Client: The target is the carrier domain of highly-reducing polyketide synthase 1 from Aureobasidium melanogenum.

Target sequence: KALEVLYGALVTKLAAVLMLSVEEMEPSAAVASYSLDSLAAIEVRNWIAREADANVQVLELLTSPSLMELAKLISKKS

Starting minibinder: SMYAAAQARIKELLDSLARYVLRLLAGVGPAEAKKLEGEIEKTIGQLEDILKDYDFEDAKEIVQGAKAVLKKSRQ

Co-folded model of the target and the binder:
């Protein structure tokens, strides 16, 4: 339940940064598949630190095998 | 401006660095791994040269992460 809320918030933030709709985001797709550049990744990392109190490295974010796995990583580090 | 040009170059190098790291971590053959390790090392050096004059802590974090990947790959 907490993971589902975190995942939803993450998807919403990523969609906003990428200028995509939430419907275009897939839980199983690799983060790299969305062509997130390094500056955008820094913005998302800072958002994660602020909103989830989690210290996720930018490269960990960029190399996550899926959005769901990224959400799990964030939850673990929160 | 000179500051804006440096920021643009840093972004370019960080994007390249992330791509090389991703390819290396995806699992490639030994020859391609060695080539990627070389590209990562070169890109780190270029970033470190620029970062001597520009205090961009987030870029420094990414460089340190890439160094860790490089070290583990070369074990």
């Amino acid at each position: 339940k907490a993971l589902e809320v975190l995942y939803g918030a993450l998807v919403t933030k990523l969609a906003a940064v990428l200028m995509l709709s939430v419907e275009e985001m897939e839980p199983s797709a690799a983060v790299a598949s969305y062509s997130l550049d390094s500056l955008a990744a820094i913005e998302v990392r800072n958002w994660i630190a602020r909103e989830a109190d989690a210290n996720v490295q930018v490269l960990e974010l960029l190399t996550s095998p899926s959005l769901m796995e990224l959400a799990k990583l964030i939850s673990k580090k929160s | 401006s000179m500051y804006a040009a440096a920021q643009a170059r840093i972004k370019e190098l960080l994007d390249s660095l992330a791509r090389y790291v991703l390819r290396l971590l995806a699992g490639v053959g030994p020859a391609e791994a060695k080539k990627l390790e070389g590209e990562i090392e070169k890109t780190i050096g270029q970033l470190e040269d620029i970062l001597k004059d520009y205090d961009f802590e987030d870029a420094k974090e990414i460089v340190q992460g890439a160094k860790a990947v490089l070290k583990k790959s070369r074990q």

Consultant: All the structures and binding effects we discuss are computed predictions, not measurements.

Client: The first step is K11→R in the binder's helix 1. The lysine lies against target D37 and L39, forming a salt bridge with D37. What happens?

Consultant: The modelled interaction gets weaker, so K11 stays. Arginine keeps the salt bridge and the L39 contact but no longer packs against D37, which suggests that shape matters alongside charge.

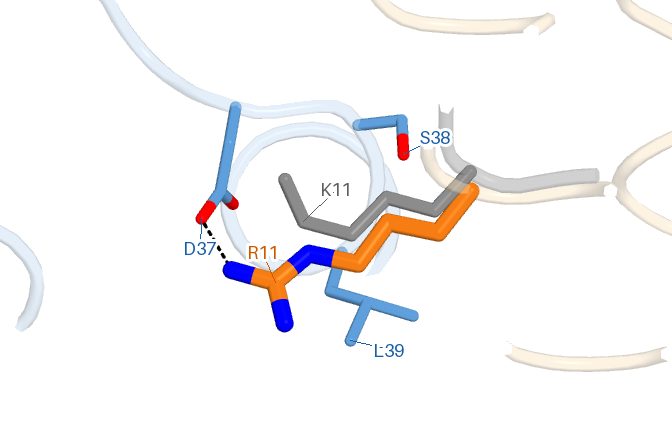
K11→R beside target D37, S38 and L39, with the old side chain gray, the new one orange and target residues blue. The close-ups each come from a single predicted structure, whose polar contacts are dashed; the text counts only contacts that most of the models share.

Client: What about G65→E in helix 3, where glycine only grazes target L59?

Consultant: That is predicted to boost binding, and it becomes the baseline. Glutamate rests against target Q57 and L59 and hydrogen-bonds to the backbone of V58 and L59, probably anchoring helix 3. Binder E61 gives up its bond to that V58 backbone, while the backbones of binder L14 and D15 gain bonds to target S38.

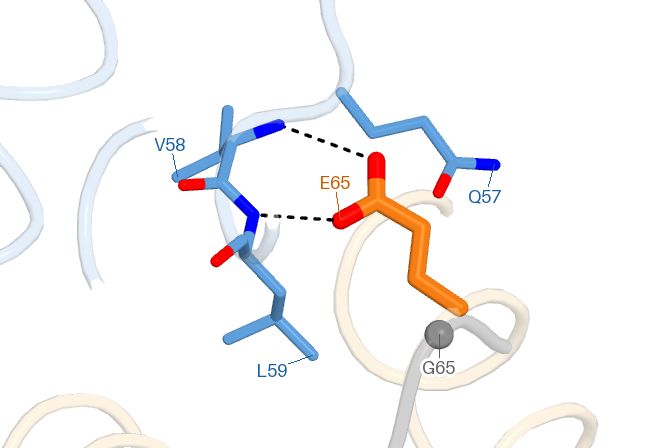
G65→E with target Q57, V58 and L59.

Client: In helix 1, D15 hydrogen-bonds to both the side chain and backbone of target S38. How does D15→K fare?

Consultant: Predicted binding falls sharply, and D15 is retained. No reliable bound arrangement emerges. A lysine side chain cannot accept hydrogen bonds as aspartate does, so it presumably loses the hold on S38.

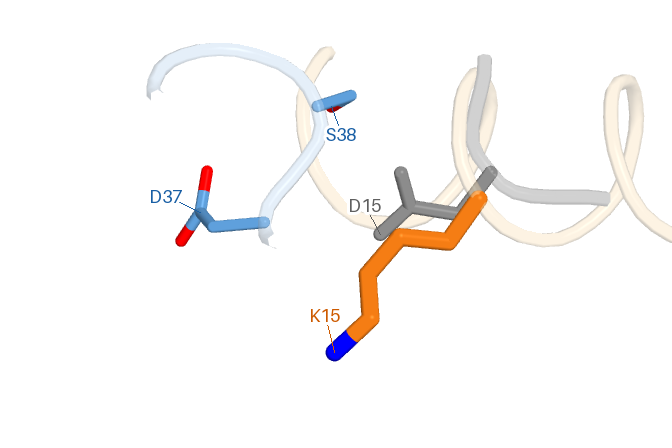
D15→K near target D37 and S38.

Client: And D58→Y in helix 3? The aspartate touches target I42 and forms a salt bridge with R45.

Consultant: The modelled interaction gets much weaker, so the baseline stands. The variant cannot be placed with confidence; the lost charge, the bulky ring or both may be responsible.

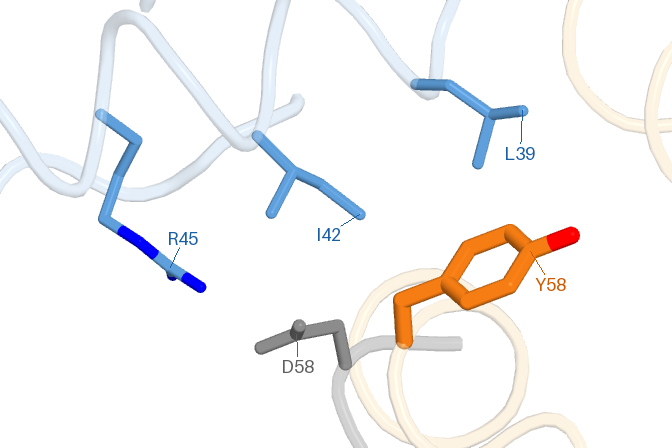
D58→Y with target L39, I42 and R45.

Client: Nearby, binder E61 also pairs with target R45. What does E61→D do?

Consultant: It is predicted to diminish binding and is set aside. The salt bridge survives. Binder V21 gains contact with target L59, and binder E65 with target V58, while binder L25 leaves target T63. Perhaps the shorter acid shifts the binder, but these contacts don't settle the cause.

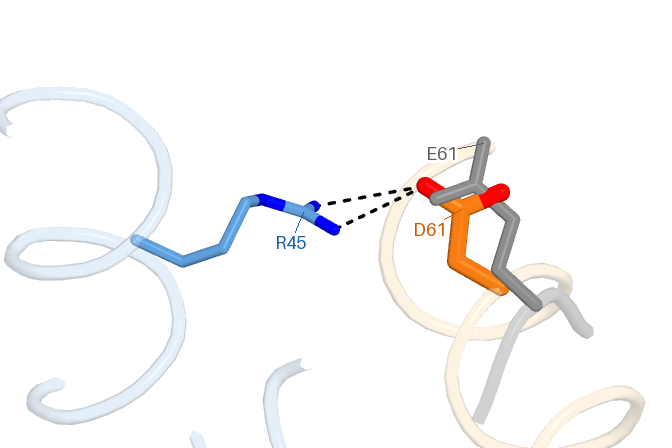
E61→D beside target R45.

Client: I62, on the binder's helix 3, nestles against target I42, V58 and L59. What comes of I62→G?

Consultant: A large loss in predicted binding, so isoleucine stays. There is no trustworthy bound structure, but glycine probably leaves this hydrophobic patch uncovered and may also loosen the helix.

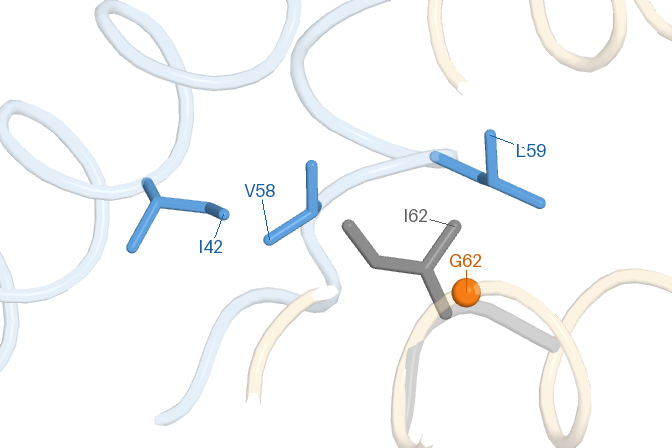
I62→G overlaid on the baseline's pose, with target I42, V58 and L59.

Client: How about E65→S? The glutamate touches target Q57 and L59 and bonds to the backbone of V58 and L59.

Consultant: This substitution is predicted to diminish binding greatly, and E65 remains. Serine touches only L59 and appears too short to make those backbone bonds. Binder E61 regains its bond to target V58, evidently without making up the difference.

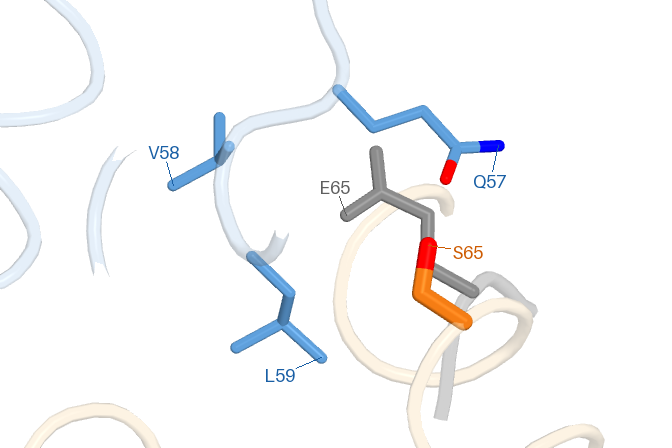
E65→S with target Q57, V58 and L59.

Client: Back in helix 1, K11 pairs with target D37 and touches L39. What happens with K11→M?

Consultant: The modelled interaction weakens, so we keep lysine. Methionine still meets L39, and binder V21 picks up target L59, but the D37 contact disappears. Both replacements for lysine give up some interaction with D37, a plausible common cause.

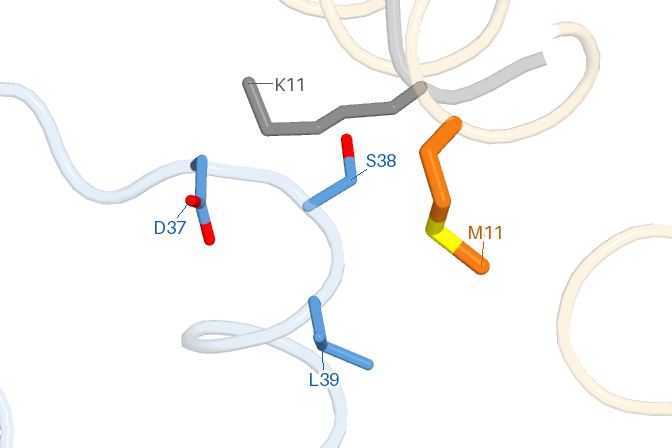
K11→M near target D37, S38 and L39.

Client: What if the binder takes I62→L, replacing the isoleucine against target I42, V58 and L59?

Consultant: Predicted binding is about the same, and the baseline keeps isoleucine. Leucine holds V58 and L59 but loses I42. Binder V21, L22 and D58 gain contacts with target L59, L62 and N46 respectively, while binder L14 and the D15 backbone let go of target S38. These changes may cancel, suggesting some freedom of shape if the hydrophobic bulk is preserved.

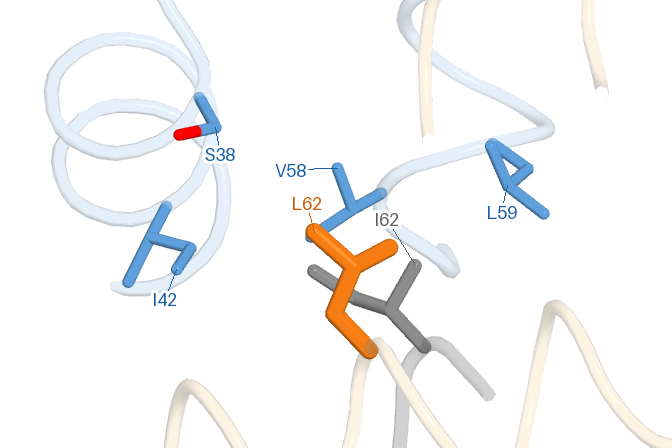
I62→L with target S38, I42, V58 and L59.

Client: In helix 1, L14 sits against target S38 and bonds to it through its own backbone. What about L14→F?

Consultant: The modelled interaction becomes far weaker, leaving the baseline unchanged. No dependable binding geometry emerges; the rigid ring may be too large for the space beside S38.

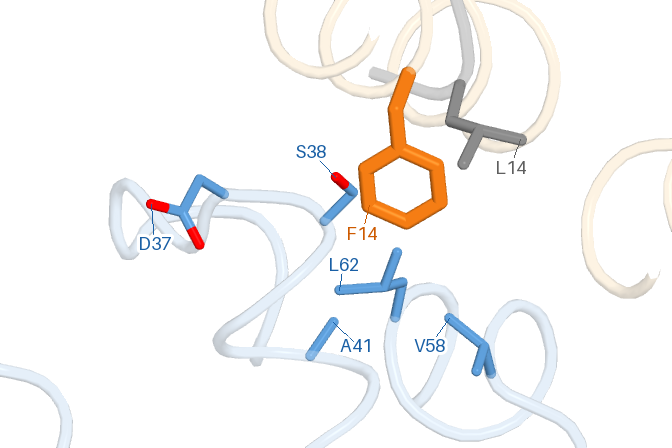
L14→F among target D37, S38, A41, V58 and L62.

Client: Further along that helix, L22 touches target T63. How does L22→I turn out?

Consultant: The modelled interaction gets stronger, giving a new baseline. Isoleucine contacts target A32 and L62 instead, and binder V21 meets target L59, although the backbones of binder L14 and D15 lose their bonds to target S38. Branching closer to the backbone may fit this nonpolar surface better.

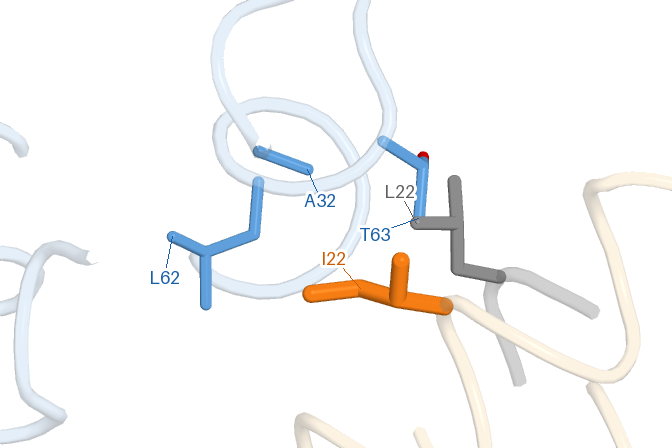
L22→I with target A32, L62 and T63.

Client: Binder L14 still rests on target S38. What does L14→Q do?

Consultant: It is predicted to diminish binding severely, so leucine stays. The bound arrangement is uncertain. Since polar glutamine and aromatic phenylalanine both fare badly, the site probably needs leucine's combination of size and hydrophobicity.

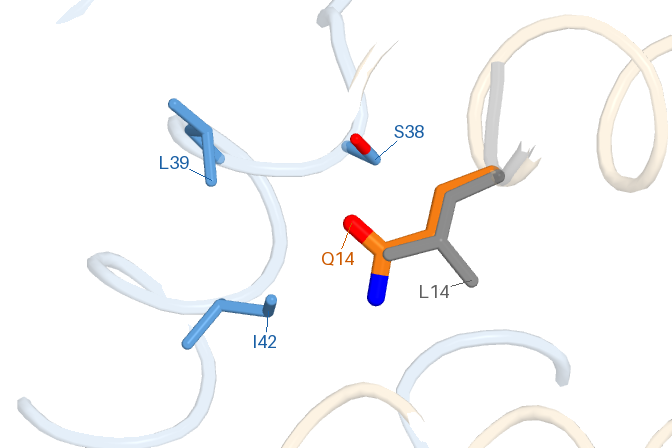
L14→Q overlaid on the baseline's pose, with target S38, L39 and I42.

Client: The next step is F56→Y, in a binder loop with no lasting target contact in this baseline. Any effect?

Consultant: Predicted binding hardly moves, and F56 is kept. Tyrosine only brushes target L39 and I42, so its hydroxyl seems to add little.

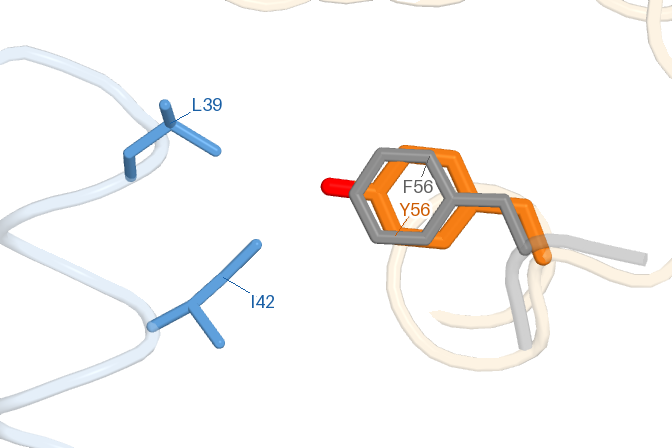
F56→Y near target L39 and I42.

Client: And L25→V in helix 1, where leucine leans on target T63?

Consultant: This substitution is predicted to boost binding and joins the baseline. Valine touches the same threonine. A compact side chain may sit more comfortably there, but the contacts alone don't explain the gain.

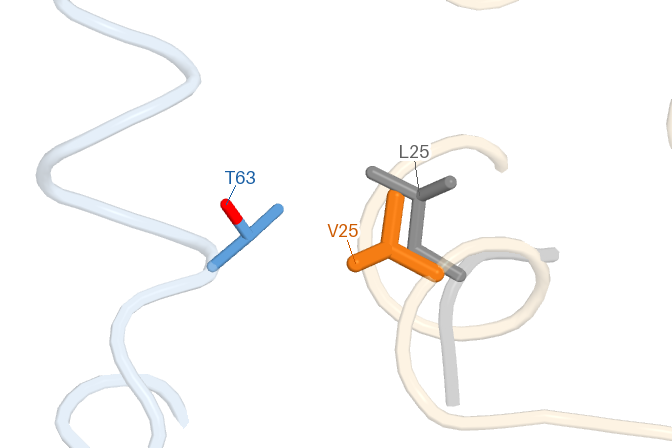
L25→V beside target T63.

Client: K60, in helix 3, makes no consistent contact with the target. What about K60→R?

Consultant: The modelled interaction is essentially unchanged, so lysine remains. Arginine also stays clear of the target and carries the same charge, which probably explains the tie.

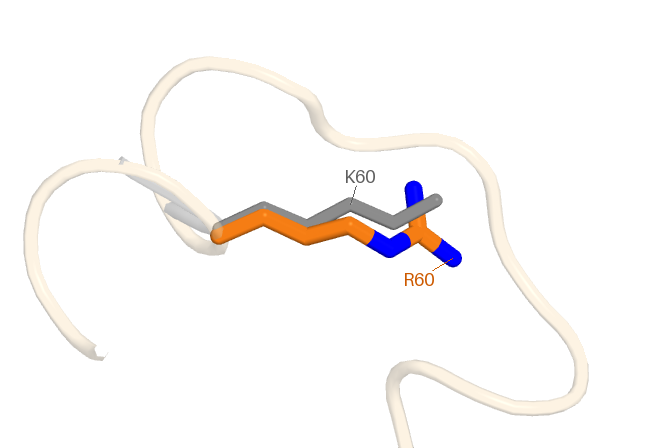
K60→R, with no target residue close enough to be drawn.

Client: How does E65→Q compare, given glutamate's contacts with target Q57 and L59 and its bonds to the V58 and L59 backbone?

Consultant: Predicted binding holds level, and E65 stays. Glutamine reproduces all those contacts. Taken with glycine and serine, this suggests that reach and hydrogen bonding matter more here than charge.

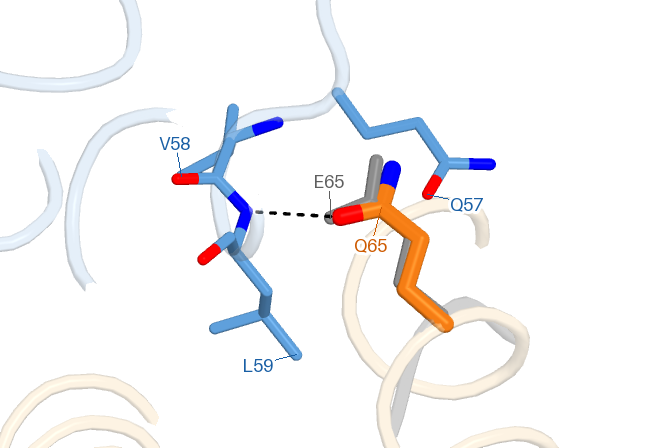
E65→Q with target Q57, V58 and L59.

Client: Which design is best overall?

Consultant: The one carrying G65→E, L22→I and L25→V. It is predicted to bind far better than the start, and its interface is modelled with confidence.

Its sequence: SMYAAAQARIKELLDSLARYVIRLVAGVGPAEAKKLEGEIEKTIGQLEDILKDYDFEDAKEIVQEAKAVLKKSRQ

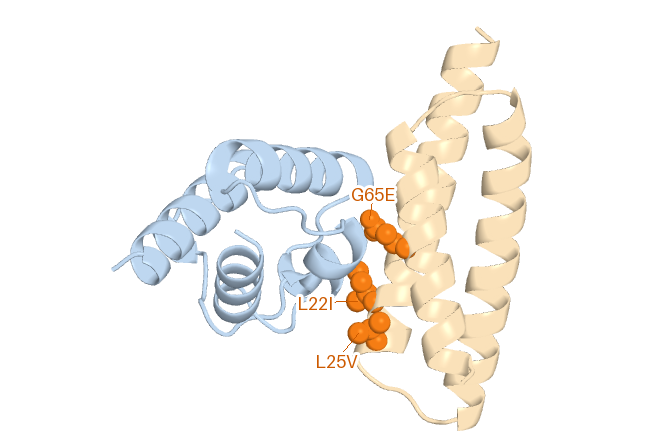
The whole final complex, with the target pale blue, the binder pale orange and side chains that differ from the start as orange spheres.

Client: So what does this target want from a binder?

Consultant: On helix 1, the predictions favor lysine at 11 for target D37, with leucine at 14 and aspartate at 15 around target S38. Further along, they favor branched nonpolar residues: isoleucine at 22 against target A32 and L62, and valine at 25 against target T63.

On helix 3, they favor aspartate at 58 and glutamate at 61 facing target R45, and isoleucine or leucine at 62 over target V58 and L59. Position 65 suits a long hydrogen-bond acceptor, glutamate or glutamine, that reaches the target backbone. Binder positions 56 and 60 tolerate the conservative substitutions tried.

The predictions argue most strongly against reversing the charge at 15, putting phenylalanine or glutamine at 14 or tyrosine at 58, and cutting back the side chain at 62 or 65.